# Recognition of HypA by an antibody Fv

The target is the hydrogenase maturation factor HypA from Crocosphaera subtropica: MHELGITQNIVAIVLEQARGASVKRVTLEIGKLSAIMPEAIRFCFDICCQDTLLEGVTLEIIETEGKGKCRHCGHEIRLSQPFGQCDRCDSFELDIIQGQELQIKEMEVEELCV

The starting Fv, with heavy (H:) and light (L:) chains each numbered sequentially, is: VH: QVQLQESGPGLVKPSETLSLTCTVSGFSINEGLWHWVRQAPGKGLEWLGVIISEGVTRYNTPFTSRLTISVDTSKNQFSLKLSSVTAADTAVYYCARSVDYSLDHWGQGTLVTVSS VL: EIVLTQSPDFQSVTPKEKVTITCRASQSVENFLHWYQQKPDQSPKLLIKHVSTLVSGIPSRFSGSGSGTDFTLTINSLEAEDAATYYCQQEYGARSTFGQGTKLEIK

Backbone model:
């Protein structure tokens, strides 16, 4: 399982992008069709931030719903898995259009000195 | 379906180590957070700690010096060791799973009695 | 440590009546609060997650509300099978705690 490794990489990216500034909040976007458990990411994030500039930072996780678009009729359907059947025309040919995200959506930093 | 089953000795002597194993079936232990919760007779639920399959743990603060939770991914199991037990550690011990911050699957529980 | 205090500790109730159980947190837990039902000699069962989301298979007479520090579990028309002990649980900050429990009995 990769949640610890994913989280370590996220923390490293945040620290690099902060360039020594104090980080107040990090917002992640995680798709529901990813194989990534948001609870495991939050758990690992708290641990990975100890003894770093990120200690005490607020983590926000935005979960995006899974969506597919039928190639035959264009109907959009909600997906709980990265595959499915169109409920309008019964086709199995779907394009995944949402739900596979794993990214840092934003970082909020504090100004150090004026 | 996911099933959790606690196993281990039901009787432990004071000052010794309580040891339990939870066997997970129906899901991979790589898919969830794995918790131990206990309940003393006639009392409420007490969360003990959690582990993920990578071995990272978090313990309830009063137990940090006595509690060890471990995982064996090859057996799809996770385990509890509680050292230096007293009669206050007599309880039903549950293992449980979470994937969305809530404990959605529980084992049946096993009573452990601490007595000489 | 975040302490969850439930009220009441015990309630004897007539079937078909509305029952309200409260859970108060010592500090904000946002929406990381869940409700469980435990019948005698059984494991706890998740009823409501994230304050108000009813778990699949749980009767619609159960509902939850609240935010921050004050939370409520409601049973709108009590049935005999609802006699049990109910617990709130928070998991804010990766360390969980449970309320002390509320026991419901049928008159």
């Amino acid at each position: 399982m990769h949640e610890l490794g994913i989280t370590q990489n996220i923390v490293a990216i945040v620290l690099e992008q902060a360039r020594g500034a104090s980080v107040k909040r990090v917002t992640l976007e995680i798709g529901k069709l990813s194989a990534i458990m948001p609870e495991a990411i939050r758990f690992c994030f708290d641990i990975c931030c100890q003894d770093t500039l990120l200690e005490g930072v607020t983590l926000e996780i935005i979960e995006t719903e899974g969506k597919g678009k039928c190639r035959h009729c264009g109907h959009e359907i909600r997906l709980s898995q990265p595959f499915g059947q169109c409920d309008r025309c019964d086709s199995f040919e779907l394009d995944i259009i949402q739900g596979q995200e794993l990214q840092i959506k934003e970082m909020e930093v504090e100004e150090l000195c004026v | 379906q996911v099933q959790l089953q606690e196993s281990g000795p039901g009787l432990v002597k004071p000052s010794e180590t309580l040891s339990l194993t939870c066997t997970v079936s129906g899901f991979s232990i790589n898919e969830g957070l794995w918790h131990w919760v206990r309940q003393a007779p006639g009392k409420g639920l007490e969360w003990l700690g959690v582990i993920i399959s990578e071995g990272v743990t978090r313990y309830n603060t009063p137990f940090t010096s006595r509690l060890t939770i471990s995982v064996d991914t090859s057996k799809n199991q996770f385990s509890l060791k509680l050292s230096s037990v007293t009669a206050a550690d007599t309880a039903v011990y549950y293992c449980a799973r979470s994937v969305d911050y809530s404990l959605d699957h529980w084992g049946q529980g096993t009573l452990v009695t601490v007595s000489s | 440590e975040i302490v969850l205090t439930q009220s009441p500790d015990f309630q004897s109730v007539t079937p078909k009546e509305k029952v309200t159980i409260t859970c108060r947190a010592s500090q904000s837990v946002e929406n990381f609060l869940h409700w469980y039902q435990q019948k005698p000699d059984q494991s706890p069962k998740l009823l409501i997650k994230h304050v108000s989301t009813l778990v699949s298979g749980i009767p619609s007479r159960f509902s939850g509300s609240g935010s921050g520090t004050d939370f409520t579990l409601t049973i709108n028309s009590l049935e005999a099978e609802d006699a049990a002990t109910y617990y709130c649980q928070q998991e804010y900050g990766a360390r969980s705690t449970f309320g002390q429990g509320t026991k419901l009995e049928i008159k």

All structures and outcomes described here are computed predictions, untested by experiment.

## The heavy-chain loops and the rim of the site

The first mutant is H:Arg58Glu + H:Val99Asn. In the starting Fv, H:Arg58 rests against Phe43 of the target (whose residues carry no prefix), and H:Val99 grazes Met37 and Glu39. Predicted affinity falls, so the start remains the working design. The model cannot place the mutant reliably, which leaves the cause open.

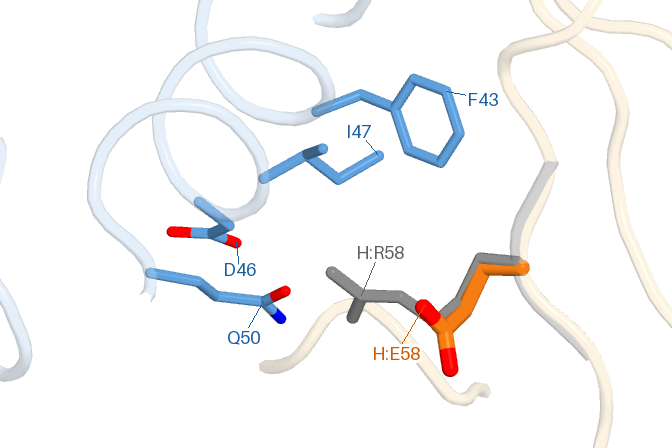
H:Arg58Glu is overlaid on the earlier pose, with the old side chain gray, the new one orange, and target Phe43, Asp46, Ile47 and Gln50 blue. These views use one predicted model apiece and draw its polar contacts as dashes; the text goes by what most predictions agree on, which may be fewer bonds.

H:Gly32Val + H:Ile52Met alters a CDR-H1 glycine at the edge of Met37 and a CDR-H2 isoleucine lying against Phe43. The pair comes out behind in the prediction. No dependable complex emerges, though either substitution could plausibly disturb a close fit.

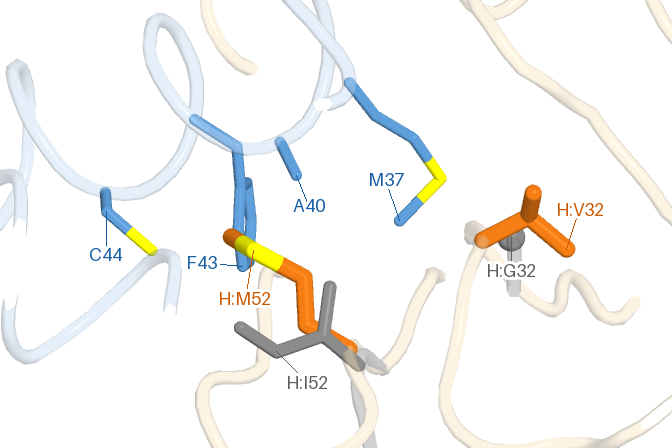
H:Gly32Val + H:Ile52Met is superimposed on the earlier pose near Met37 and Phe43.

In H:Glu31Val + L:Gly93Asn, the original residues only brush Met37 and Asp46, respectively. Predicted affinity rises sharply, and this mutant becomes the working design. The new side chains touch the same partners just as lightly, so contacts do not explain the gain. Removing a charge beside nonpolar Met37 may help, but neither substitution is tested alone.

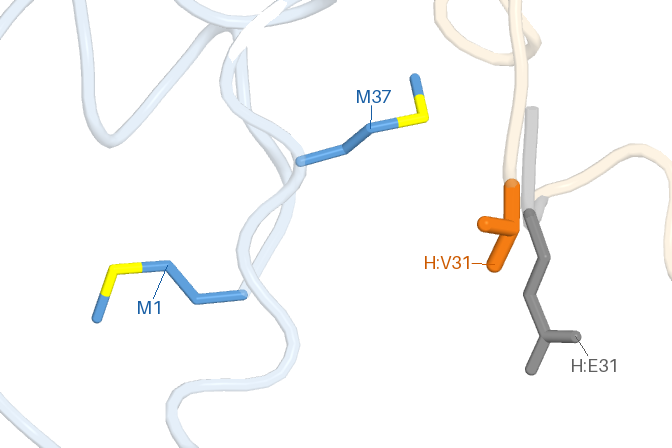
H:Glu31Val is shown with Met1 and Met37.

## Around Glu39 and Phe43

H:Ile52Ser + H:Asp100Glu replaces the isoleucine on Phe43 and a CDR-H3 aspartate whose backbone hydrogen-bonds to Glu39. Predicted affinity is much lower than the working design's. The binding geometry is uncertain, but a small, polar serine would probably cover the phenyl ring poorly.

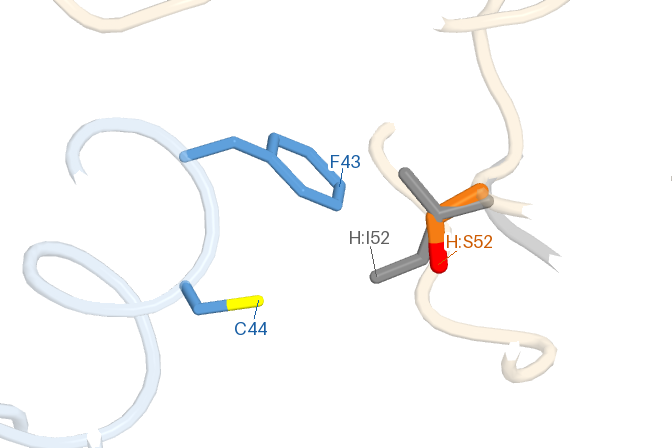
H:Ile52Ser is laid onto the earlier pose beside Phe43 and Cys44.

H:Ser98His + H:Tyr101His changes two other partners of Glu39. The serine hydrogen-bonds to it, while the tyrosine bonds to it through the backbone, lies against it and Arg42, and also hydrogen-bonds to Arg42. This mutant comes out behind in the prediction. H:His98 merely skims Met37 and Glu39, and H:His101 keeps the Glu39 contacts but trades Arg42 for a bond to Glu63. A like-charge contact between L:Glu91 and Glu39 also disappears, apparently without offsetting the lost bonds.

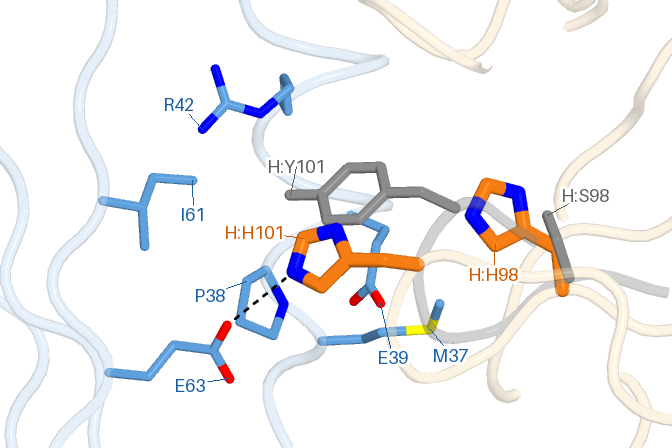
H:Ser98His + H:Tyr101His appears with Met37, Glu39, Arg42 and Glu63.

H:Leu33Trp + L:Phe32Glu exchanges a leucine nestled against Glu39, Ala40 and Phe43 and a phenylalanine in faint contact with Arg42. Predicted affinity falls steeply. With no trustworthy structure, crowding by the bulky tryptophan is only one possible reason.

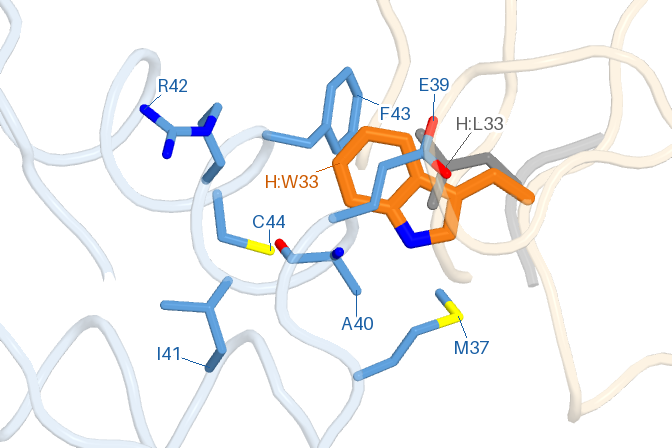
H:Leu33Trp is overlaid on the earlier pose among Glu39, Ala40 and Phe43.

## CDR-L3 beside Asp46

H:Val31Ile + L:Asn93Arg returns to the two residues that lightly touch Met37 and Asp46. It comes out ahead in the prediction, and both substitutions join the working design. H:Ile31 still only grazes Met37, whereas L:Arg93 lies along Asp46 and Gly56 and hydrogen-bonds to the backbone of Gly56 and Val57. Arginine's reach and positive charge seem suited to this acidic edge, although the isoleucine may also contribute.

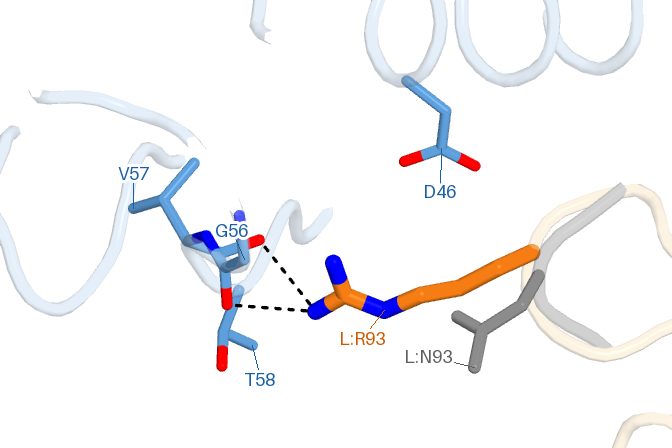
L:Asn93Arg is shown with Asp46, Gly56, Val57 and Thr58.

H:Ile52Asp + L:Arg93Leu replaces that arginine, with its backbone bonds, and the isoleucine on Phe43. Predicted affinity is far lower, and the model settles on no clear arrangement. Leucine's side chain cannot donate hydrogen bonds, and aspartate would put a charge against a nonpolar ring, so both may be costly.

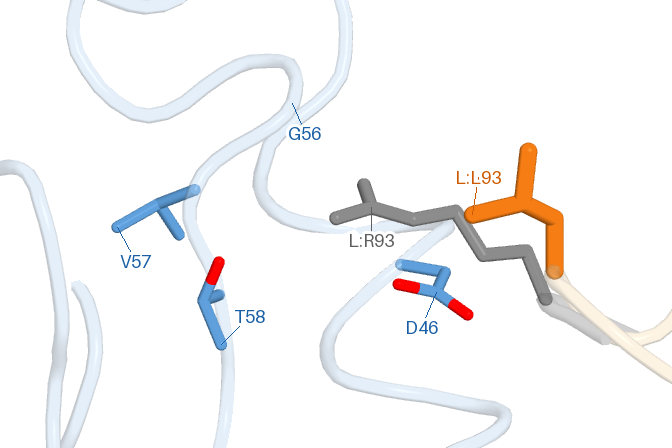
L:Arg93Leu is superimposed on the earlier pose near Asp46, Gly56 and Val57.

## The target's N-terminus and the neighboring helix

H:Gly32Tyr + H:Glu54Arg involves the glycine near Met37 and a glutamate that contacts His2 and Leu4, bonds to the Leu4 backbone and sits near the like-charged Glu3. The mutant comes out far behind in the prediction. Its placement is unresolved; tyrosine may lack room, or arginine may forfeit the backbone bond despite complementing Glu3 in charge.

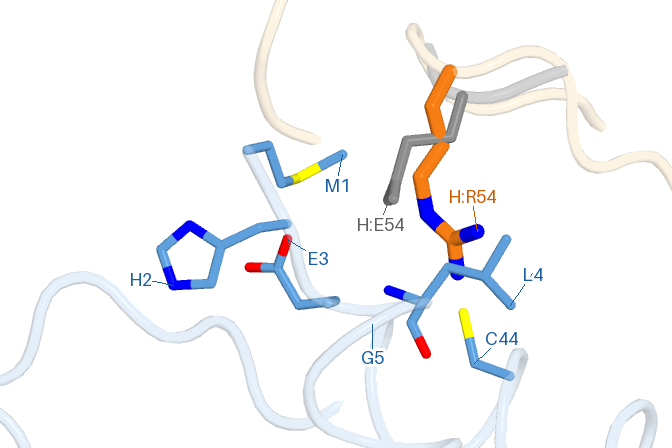
H:Glu54Arg is laid onto the earlier pose by His2, Glu3 and Leu4.

H:Glu54Asp + H:Tyr101Gln shortens the same glutamate at Leu4 and replaces the tyrosine spanning Glu39 and Arg42. Predicted affinity falls a long way. H:Asp54 bonds to the backbone of Glu3 and Leu4 but loses its close packing, H:Gln101 retains only packing against Glu39, and H:Val56 parts from Ile47. The aspartate's bonds seem unable to compensate for a looser interface.

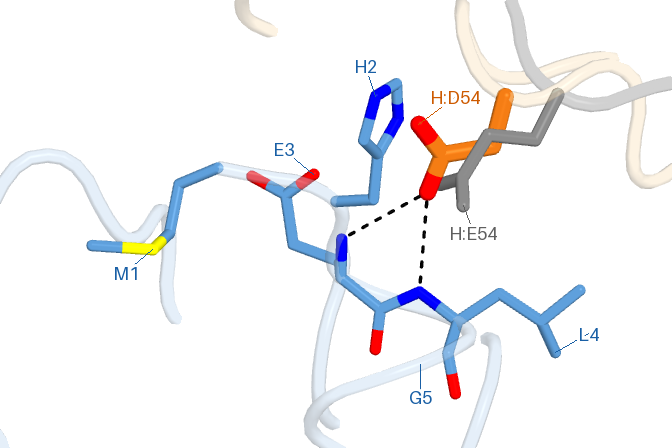
H:Glu54Asp appears with target residues Met1 through Gly5.

H:Ile52Phe + H:Val56Tyr puts aromatic rings in place of two side chains on Phe43, of which the valine also meets Leu4 and Ile47. Here predicted affinity is much lower. No convincing complex is found, perhaps because this hydrophobic patch has no room for the added bulk.

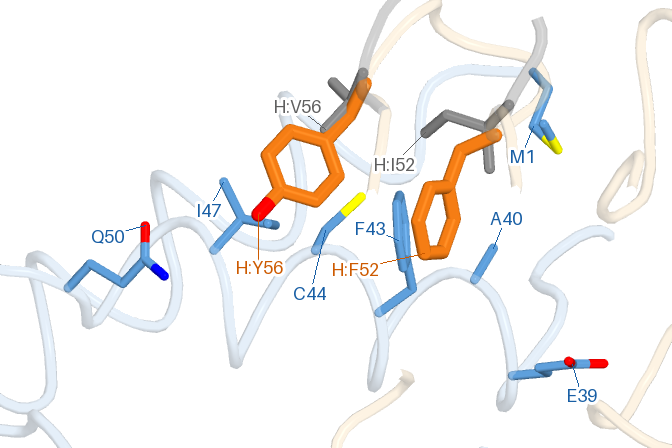
H:Ile52Phe + H:Val56Tyr is overlaid on the earlier pose around Phe43 and Ile47.

H:Ser98Glu + H:Tyr101Lys introduces charges where serine bonds to Glu39 and tyrosine engages Glu39 and Arg42. In the prediction it comes out well behind. H:Glu98 hardly meets Glu39, and H:Lys101 rests against Arg42 without the tyrosine's hydrogen bonds. Elsewhere, H:Asp100 nears Glu39, H:Val99 loses its packing against Met37, and Ile47 passes from H:Val56 to H:Arg58. Lost bonds and neighboring like charges are the likely causes.

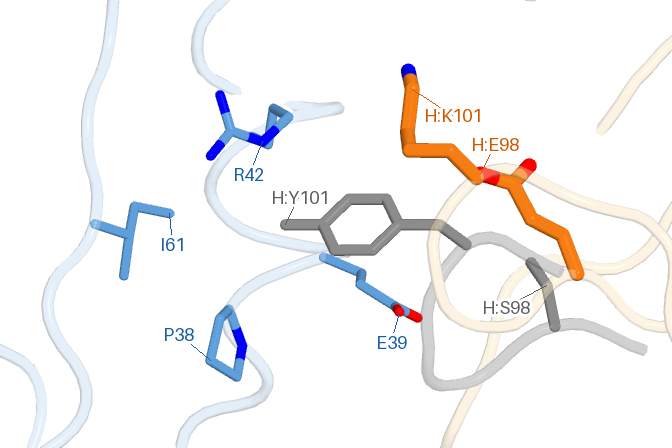
H:Ser98Glu + H:Tyr101Lys is shown with Pro38, Glu39, Arg42 and Ile61.

## The surface from Glu39 to Gln50 and its margins

H:Arg58Glu + L:Glu91Asn changes the arginine on Phe43 and the light-chain glutamate close to Glu39. Predicted affinity rises, and both substitutions are carried forward. H:Glu58 lies against Phe43 and Ile47 and hydrogen-bonds to Gln50, L:Asn91 just brushes Glu39, and L:Ala94 gains packing and a backbone bond with Asp46. Relief of repulsion and the new bonds may both matter. H:Arg58Glu also appears in the first mutant, so the opposite outcomes presumably reflect its partner substitution or the changed background.

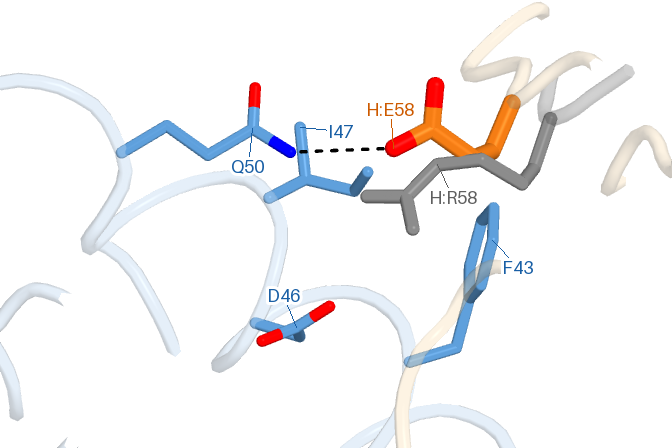
H:Arg58Glu appears with Phe43, Asp46, Ile47 and Gln50.

H:Ser98Tyr + L:Ala94Tyr enlarges the serine bonded to Glu39 and the alanine tucked against Phe43, Asp46 and Ile47. Predicted affinity falls markedly. H:Tyr98 contacts Glu39 without a hydrogen bond, while L:Tyr94 gives up Ile47 and bonds to Gln50 in place of H:Glu58. H:Val99 loses a backbone bond to Glu39, and H:Tyr101 its packing against Arg42, suggesting that the larger rings displace their neighbors.

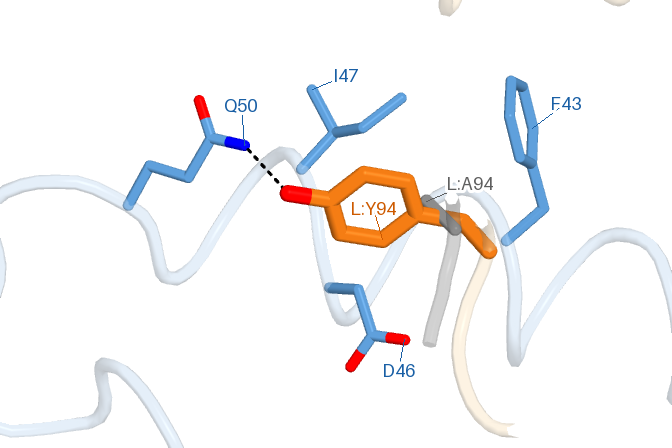
L:Ala94Tyr is shown with Phe43, Asp46, Ile47 and Gln50.

H:Leu33His + H:Glu54Met replaces the leucine on Glu39, Ala40 and Phe43, along with the glutamate that now contacts Met1 and Leu4 and bonds to the latter's backbone. This pair comes out far behind in the prediction. Its contacts cannot be assigned, but histidine is more polar than leucine and methionine is a poor hydrogen-bond acceptor, so either could be responsible.

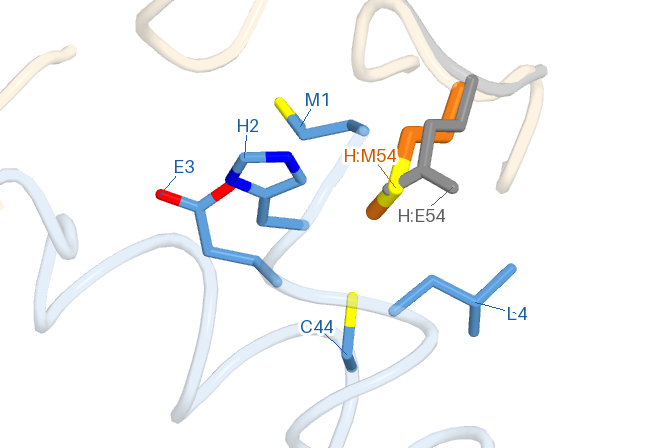
H:Glu54Met is superimposed on the earlier pose near Met1, Glu3 and Leu4.

## The interface as a whole

The best design of the series carries H:Glu31Ile + H:Arg58Glu + L:Glu91Asn + L:Gly93Arg. Its complex is confidently modelled, and its predicted affinity is much higher than that of the start.

Its sequence is: VH: QVQLQESGPGLVKPSETLSLTCTVSGFSINIGLWHWVRQAPGKGLEWLGVIISEGVTEYNTPFTSRLTISVDTSKNQFSLKLSSVTAADTAVYYCARSVDYSLDHWGQGTLVTVSS VL: EIVLTQSPDFQSVTPKEKVTITCRASQSVENFLHWYQQKPDQSPKLLIKHVSTLVSGIPSRFSGSGSGTDFTLTINSLEAEDAATYYCQQNYRARSTFGQGTKLEIK

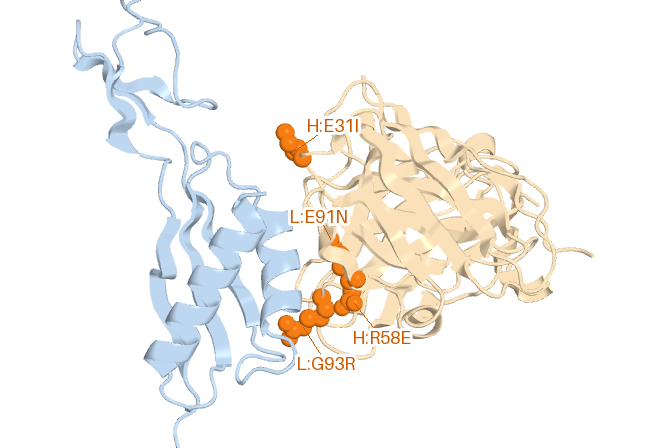
The final complex shows the target in pale blue, the binder in pale orange, and side chains that differ from the start as orange spheres.

The predictions favor a binder that surrounds Phe43 with modest aliphatic side chains: H:Leu33, H:Val50, H:Ile52, H:Val56 and L:Ala94. Glu39 is held by the small hydroxyl side chain of H:Ser98 and the backbone of H:Val99 through H:Tyr101, with a neutral residue preferred at L:91. Arg42 meets the aromatic H:Tyr101 and L:Phe32 and the backbone of L:Tyr92.

Around the rim, the model favors a nonpolar residue at H:31 and long hydrogen-bonding side chains elsewhere: H:Glu54 for the Leu4 backbone, H:Glu58 for Gln50, and L:Arg93 for the Gly56 and Val57 backbone and a salt bridge with Asp46.

The predictions argue against bulky or polar replacements in the aliphatic cluster, larger residues at H:98, added negative charge beside Glu39, and loss of H:Tyr101. Because every mutant changes two residues, these preferences are inferences from pairs of substitutions.